User: This site mixes greasy side chains, polar groups and loop backbone, so a binder has to cover hydrophobic surface without stranding hydrogen-bond partners. The target is an HNH nuclease domain-containing protein from Actinomycetes, and the binder is a nanobody, with both chains numbered sequentially.

Target: MNNPRRLNSARRNKLRARVLATYTHCHLCGKPVDKSLAGTVLPGAPEVDEIIPVSRGGNPYAFENCQLAHRACNRLKSNHTTAWARARLAQQPPELGAGRVNETSMW

Starting nanobody: QVQLQESGGGLVQAGGSLRLSCAASGSTVSVNWVTWYRQAPGKQREWVATMKDSGSTTYASSVEGRFTLSRDNAKNTVYLQMNSLKPEDTAVYYCNLLGDDGNYWGQGTQVTVSS

Computed backbone of the complex, before any changes:
Amino acid sequence: MNNPRRLNSARRNKLRARVLATYTHCHLCGKPVDKSLAGTVLPGAPEVDEIIPVSRGGNPYAFENCQLAHRACNRLKSNHTTAWARARLAQQPPELGAGRVNETSMW
Amino acid sequence: QVQLQESGGGLVQAGGSLRLSCAASGSTVSVNWVTWYRQAPGKQREWVATMKDSGSTTYASSVEGRFTLSRDNAKNTVYLQMNSLKPEDTAVYYCNLLGDDGNYWGQGTQVTVSS
């Protein structure tokens, strides 16, 4: 008997893999996403953004509702619109910190 | 309901030109970002060019100087003019429209550049 959590996890993992295979840039700030940061909590790490947030009824399993974003950009967007987040990021781009995970240098 | 239709693909010899079209219905190209991607067999999908809602354009380095985006707001269509085509430009080209209410894709149009 399949665990409902396993089925939902498998759907989410497959969707994430498709998003990462399809897109190369953060749809919010327009800058490239370093996919080697996947699985980290670094501000530049790839995340799946729900274009219509789940809190507003968006479907987190529909590929058409999913896009690639940096973790920092996705957290800025939160439950706001794509247009809102893009306007904010155009004024003040995020600090992505592409350096080593254990260092806080802006080299 | 947003729908995108790509057209203009085909077979062309190296050095030739093609113009791809991305016609939208149910959403407006001039208020959204429109992006072209391409995917060759056995390769990852590759970003090609983006037109922002402002009309400003950006291009991947592999196509800059050869490809040009434009739009015709009356026809709700974005164009990708591809000049000086090379065999490595061979791929299915996809149009993507990213709006506040969804992320939409066309079915793709094949471009084949023979040497």

Does Asn103→Tyr, in the binder's CDR3 loop, sacrifice binding strength?

Advisor: All structures and binding effects here are computed, not measured. Yes, predicted strength falls. Neither the start nor this mutant docks convincingly, so contacts cannot explain why.

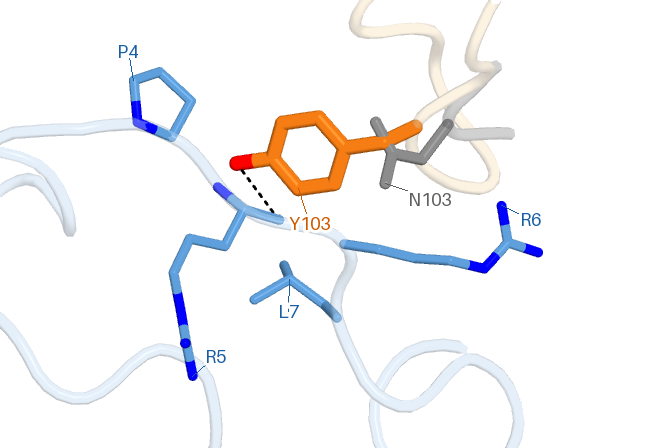
Asn103→Tyr near target Arg5 and Arg6, with the old binder overlaid on the new pose (old side chain gray, new orange, target residues blue). Throughout, dashed lines are the polar contacts of just the one model drawn; a bond that most other predictions lack is treated as absent in the text.

User: Does Asn103→Phe give the target a stronger partner than the start?

Advisor: No, a weaker one is predicted. This ring lacks tyrosine's hydroxyl, and the binder's placement remains uncertain.

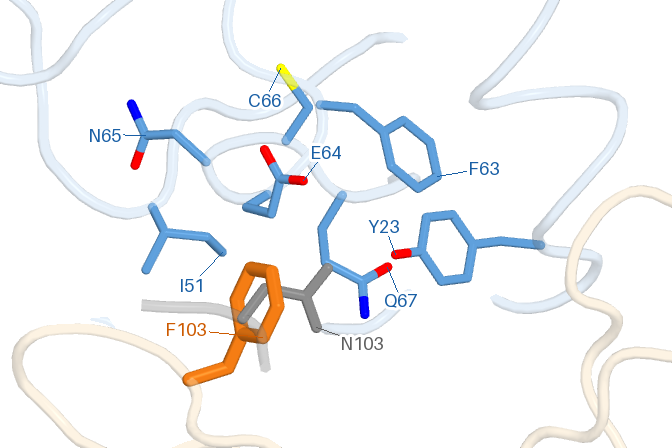
Asn103→Phe with target Tyr23, Ile51 and Phe63.

User: Would Asn103→His be worth keeping?

Advisor: No, computed binding declines. The smaller, more polar ring also yields no reliable pose, and the start remains the running best.

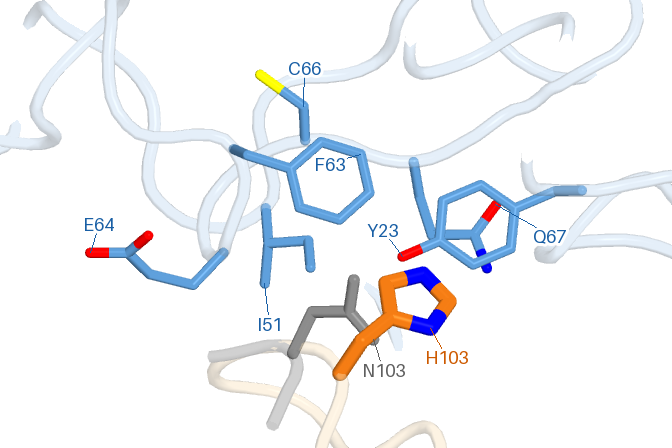
Asn103→His with target Tyr23, Glu64 and Gln67.

User: Does Asn103→Thr cost binding strength?

Advisor: No, predicted strength improves, making this the running best. The binder now has a credible pose, with Thr103 hydrogen-bonded backbone to backbone with target Glu64. Threonine's short, branched side chain may favor the extended conformation that such pairing needs.

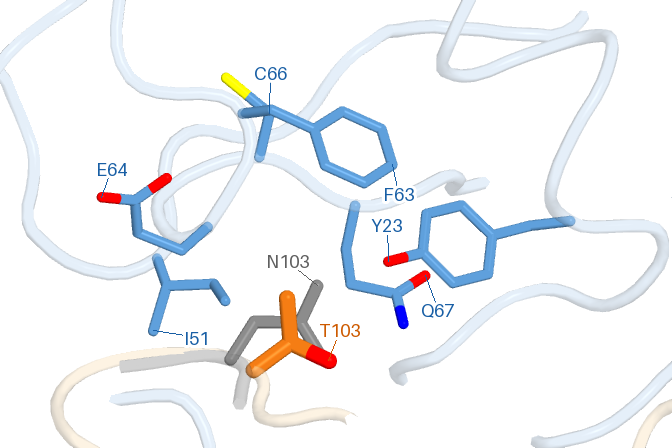
Asn103→Thr with target Ile51, Glu64 and Gln67.

User: With Thr103 retained, does Leu98→Glu in CDR3 make a stronger partner?

Advisor: No, a far weaker one in the predictions. Leu98 rests against target His27, Gln67 and Arg86, whereas the mutant has no dependable pose. Even with an arginine nearby, partly burying a carboxylate may cost too much.

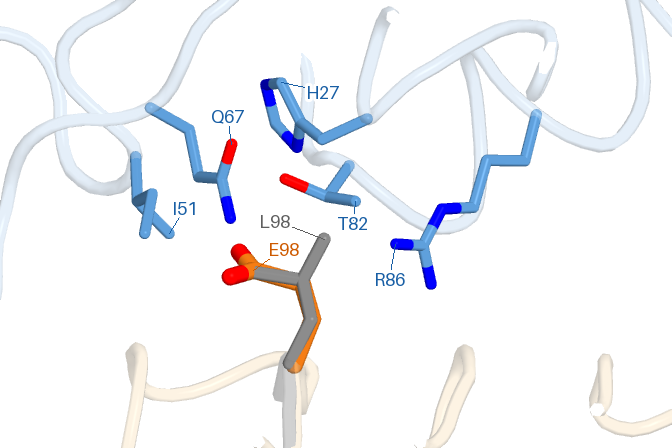
Leu98→Glu, overlaid on the earlier pose, with target His27, Gln67 and Arg86.

User: Is Trp33→Gln, in CDR1, worth adopting?

Advisor: No, modelled binding declines sharply. The tryptophan lies against target His27, Cys29, Gly30 and Arg86, and without it the docking becomes uncertain. A flexible amide probably cannot cover that loop as a broad ring does.

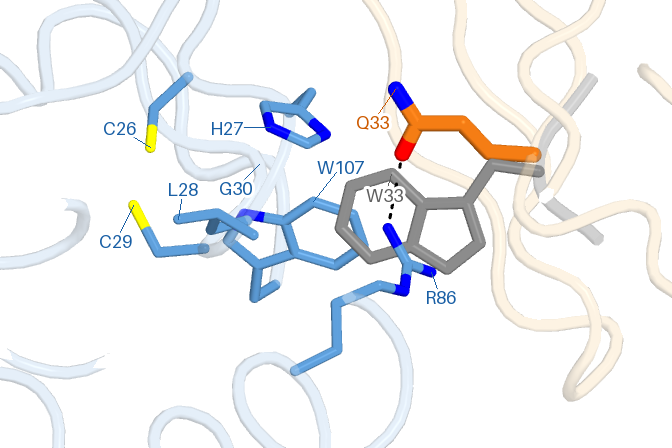
Trp33→Gln with target His27, Cys29, Gly30 and Arg86.

User: Does Lys52→Phe, in CDR2, sacrifice strength?

Advisor: Yes, predicted strength drops. Lys52 donates a hydrogen bond to the backbone of target Cys29. A phenyl ring cannot, which may contribute to the mutant's lack of a settled pose.

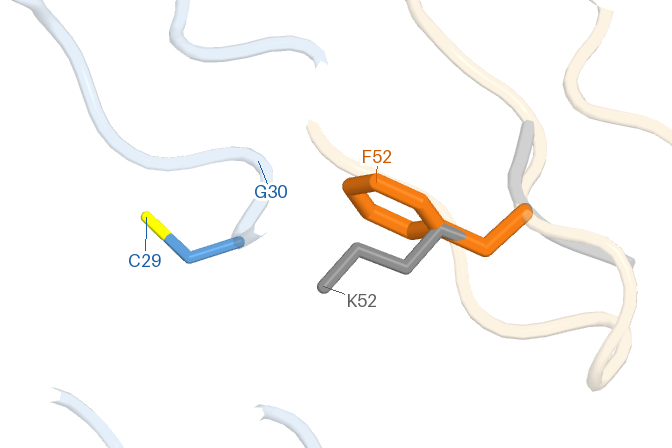
Lys52→Phe with target Cys29 and Gly30.

User: Does Asp101→Thr, in CDR3, offer a stronger partner than the running best?

Advisor: Yes, a stronger one is predicted, and Thr101 is carried forward with Thr103. Both old and new residues only graze target Ile51 and Ile52, so contacts do not explain the gain. Removing a charge beside hydrophobic side chains might help.

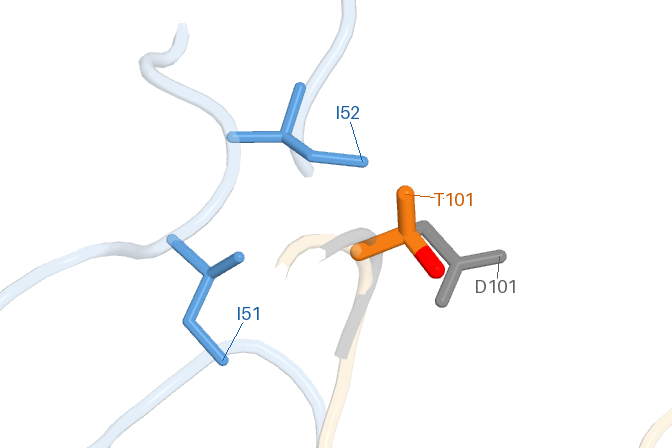
Asp101→Thr with target Ile51 and Ile52.

User: Would Thr103→Ile be a replacement to keep?

Advisor: No, computed binding falls steeply. In the running best, Thr103 nestles against target Ile51 and Gln67 while keeping its backbone bond to Glu64. Isoleucine gives no trustworthy pose despite similar branching, suggesting that threonine's smaller size or hydroxyl matters.

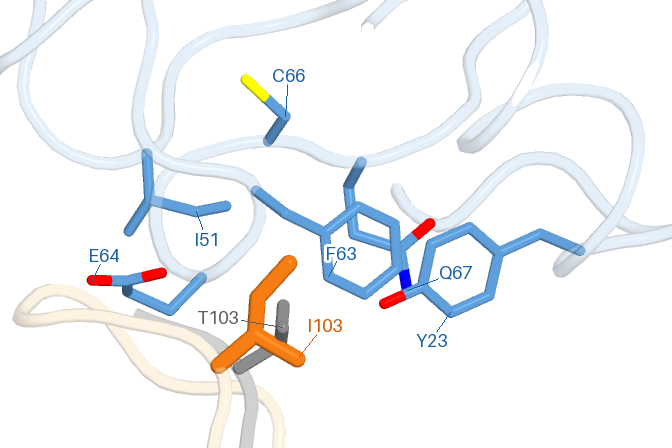
Thr103→Ile with target Ile51, Glu64 and Gln67.

User: Does Lys52→Trp give up strength?

Advisor: Yes, a large loss is predicted. Lys52 now only brushes target Cys29 and Gly30, yet the mutant cannot be placed reliably. Such light contacts explain little, though both replacements here suggest that aromatic bulk fits poorly.

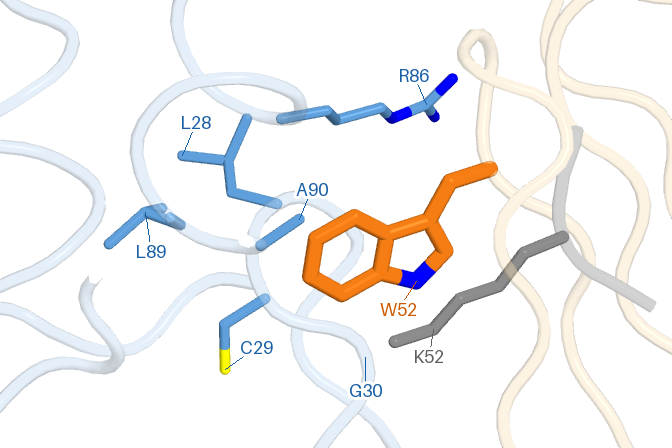
Lys52→Trp with target Leu28, Cys29 and Gly30.

User: Does Asn96→Lys, in CDR3, make a stronger partner?

Advisor: No, a much weaker one is expected. Asn96 makes glancing contact with target Tyr23, and lysine leaves the pose unresolved. A longer, charged side chain may be hard to accommodate, but the contacts do not establish that.

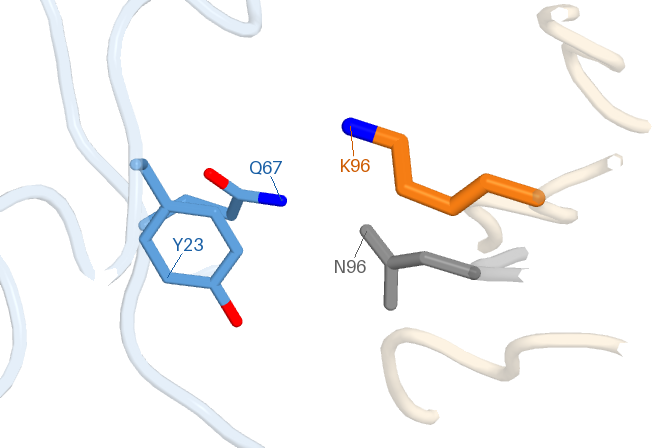
Asn96→Lys with target Tyr23 and Gln67.

User: If Leu98→Ser were adopted, would it be worth keeping?

Advisor: Yes, predicted binding improves greatly, and Ser98 joins the running best. It trades leucine's packing against target His27 for a hydrogen bond to target Gln67, while its backbone still bonds to Arg86. Binder Thr103 also gains a hydrogen bond to Gln67, and binder Tyr37 now meets target Thr24. The small hydroxyl side chain may let the surfaces settle closer together.

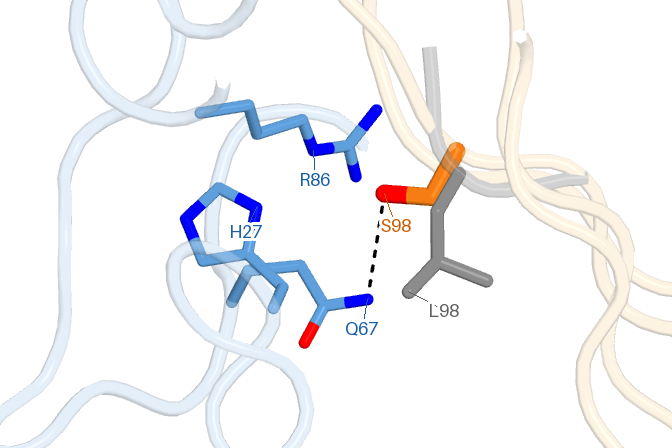
Leu98→Ser with target His27, Gln67 and Arg86.

User: Does Ser98→Asn sacrifice strength?

Advisor: Yes, predicted strength drops heavily. Asparagine keeps the hydrogen bond to target Gln67 but loses the backbone bond to Arg86. Binder Trp33 gives up target Leu28, Cys29 and Gly30 and picks up target Trp107, while binder Trp47 gains target Thr104 and Met106. The larger amide seems to disturb the wider fit.

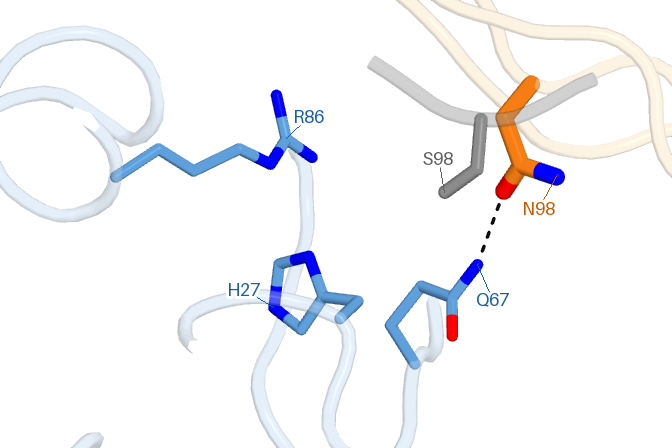
Ser98→Asn with target His27, Gln67 and Arg86.

User: Does Thr103→Lys give the target a stronger partner?

Advisor: No, a far weaker one is predicted. Like threonine in the running best, lysine hydrogen-bonds to target Tyr23. It adds bonds to the target backbone at Phe63 and Cys66, but loses those to Gln67 and Glu64. Binder Trp33 also parts from target His27 and Leu28. These losses apparently outweigh the gains, including new contacts from binder Lys52 and Asp100.

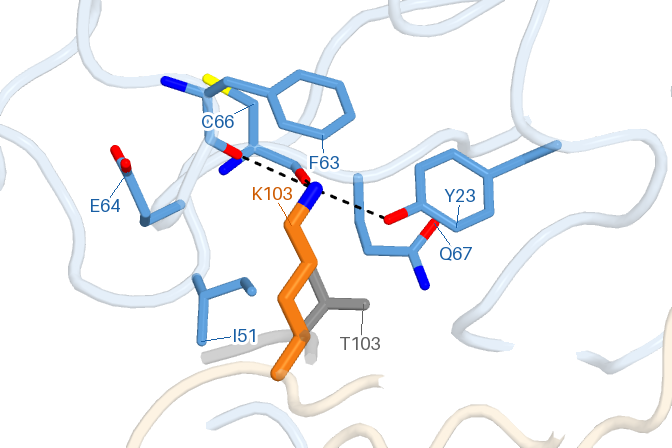
Thr103→Lys with target Tyr23, Phe63, Cys66 and Gln67.

User: Would Ser98→Thr be worth retaining?

Advisor: No, modelled binding declines greatly. The pose shifts, and Thr98 hydrogen-bonds to target Asn59 and leans on Tyr61 instead of engaging Gln67 and Arg86. Binder Tyr37 loses target Tyr23 and Thr24, and binder Thr103 loses its bond to Gln67. There may be no room for the added methyl in the earlier arrangement.

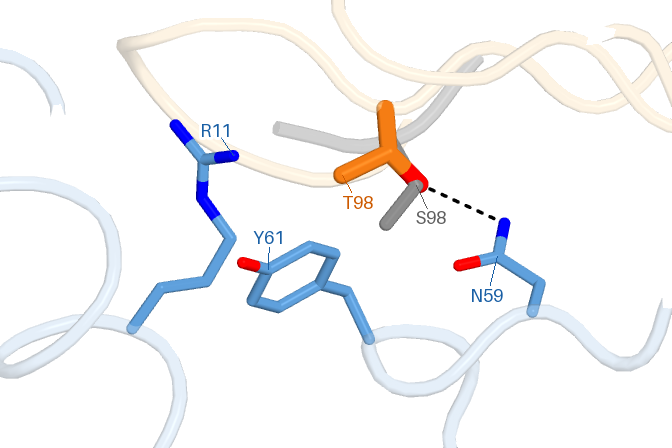
Ser98→Thr with target Arg11, Asn59 and Tyr61, the old binder overlaid on the new pose.

User: Does Thr103→Leu cost strength?

Advisor: Yes, the predicted loss is large. Leucine sits against target Tyr23, Ile51 and Gln67 but makes none of threonine's hydrogen bonds. Binder Ser98 swaps its bond to target Gln67 for one to Arg86, and binder Tyr37 leaves target Thr24. Hydrophobic contact alone appears insufficient here.

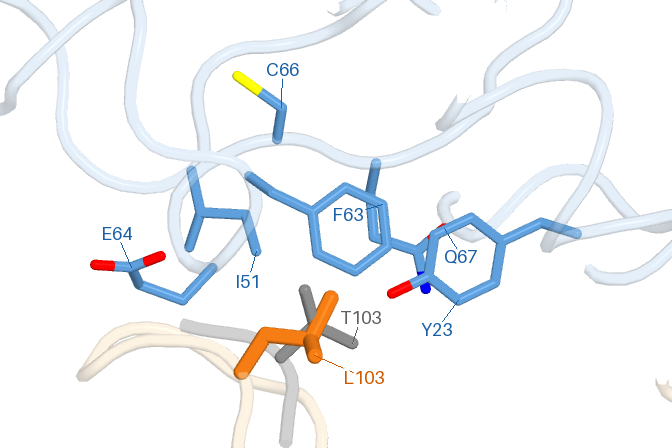
Thr103→Leu with target Tyr23, Ile51 and Gln67.

User: Which design is best overall, and what does this target want?

Advisor: The best is Leu98→Ser/Asp101→Thr/Asn103→Thr, predicted to bind far better than the start, with a confidently modelled interface.

Final nanobody: QVQLQESGGGLVQAGGSLRLSCAASGSTVSVNWVTWYRQAPGKQREWVATMKDSGSTTYASSVEGRFTLSRDNAKNTVYLQMNSLKPEDTAVYYCNLSGDTGTYWGQGTQVTVSS

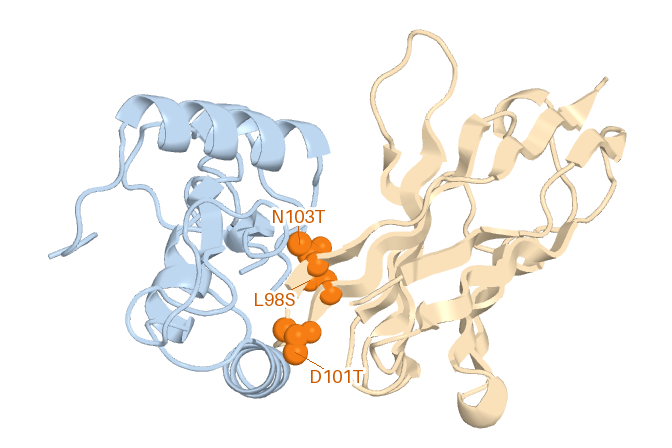
The final complex, with the target pale blue, the binder pale orange and the replaced side chains as orange spheres.

The predictions favor small hydroxyl side chains in CDR3 converging on target Gln67. Serine suits binder position 98, where its backbone also reaches target Arg86. Threonine suits position 103, where it also bonds to target Tyr23 and the Glu64 backbone. Neutral threonine is preferred over aspartate at 101, beside the target's isoleucines.

Aromatic binder residues surround this polar center. Trp33 covers the target loop from His27 to Gly30 and should stay. In the framework, Tyr37, Trp47 and Trp105 line the target stretch from Thr22 to His25, while CDR3's Asp100 bonds to the target backbone at Thr82 and Ala83, although replacements at these positions are untested.

The predictions disfavor anything larger than serine at binder position 98, and rings, purely hydrophobic side chains or lysine at 103. They also argue against aromatic bulk at 52, lysine at 96, and trading the broad ring at 33 for glutamine.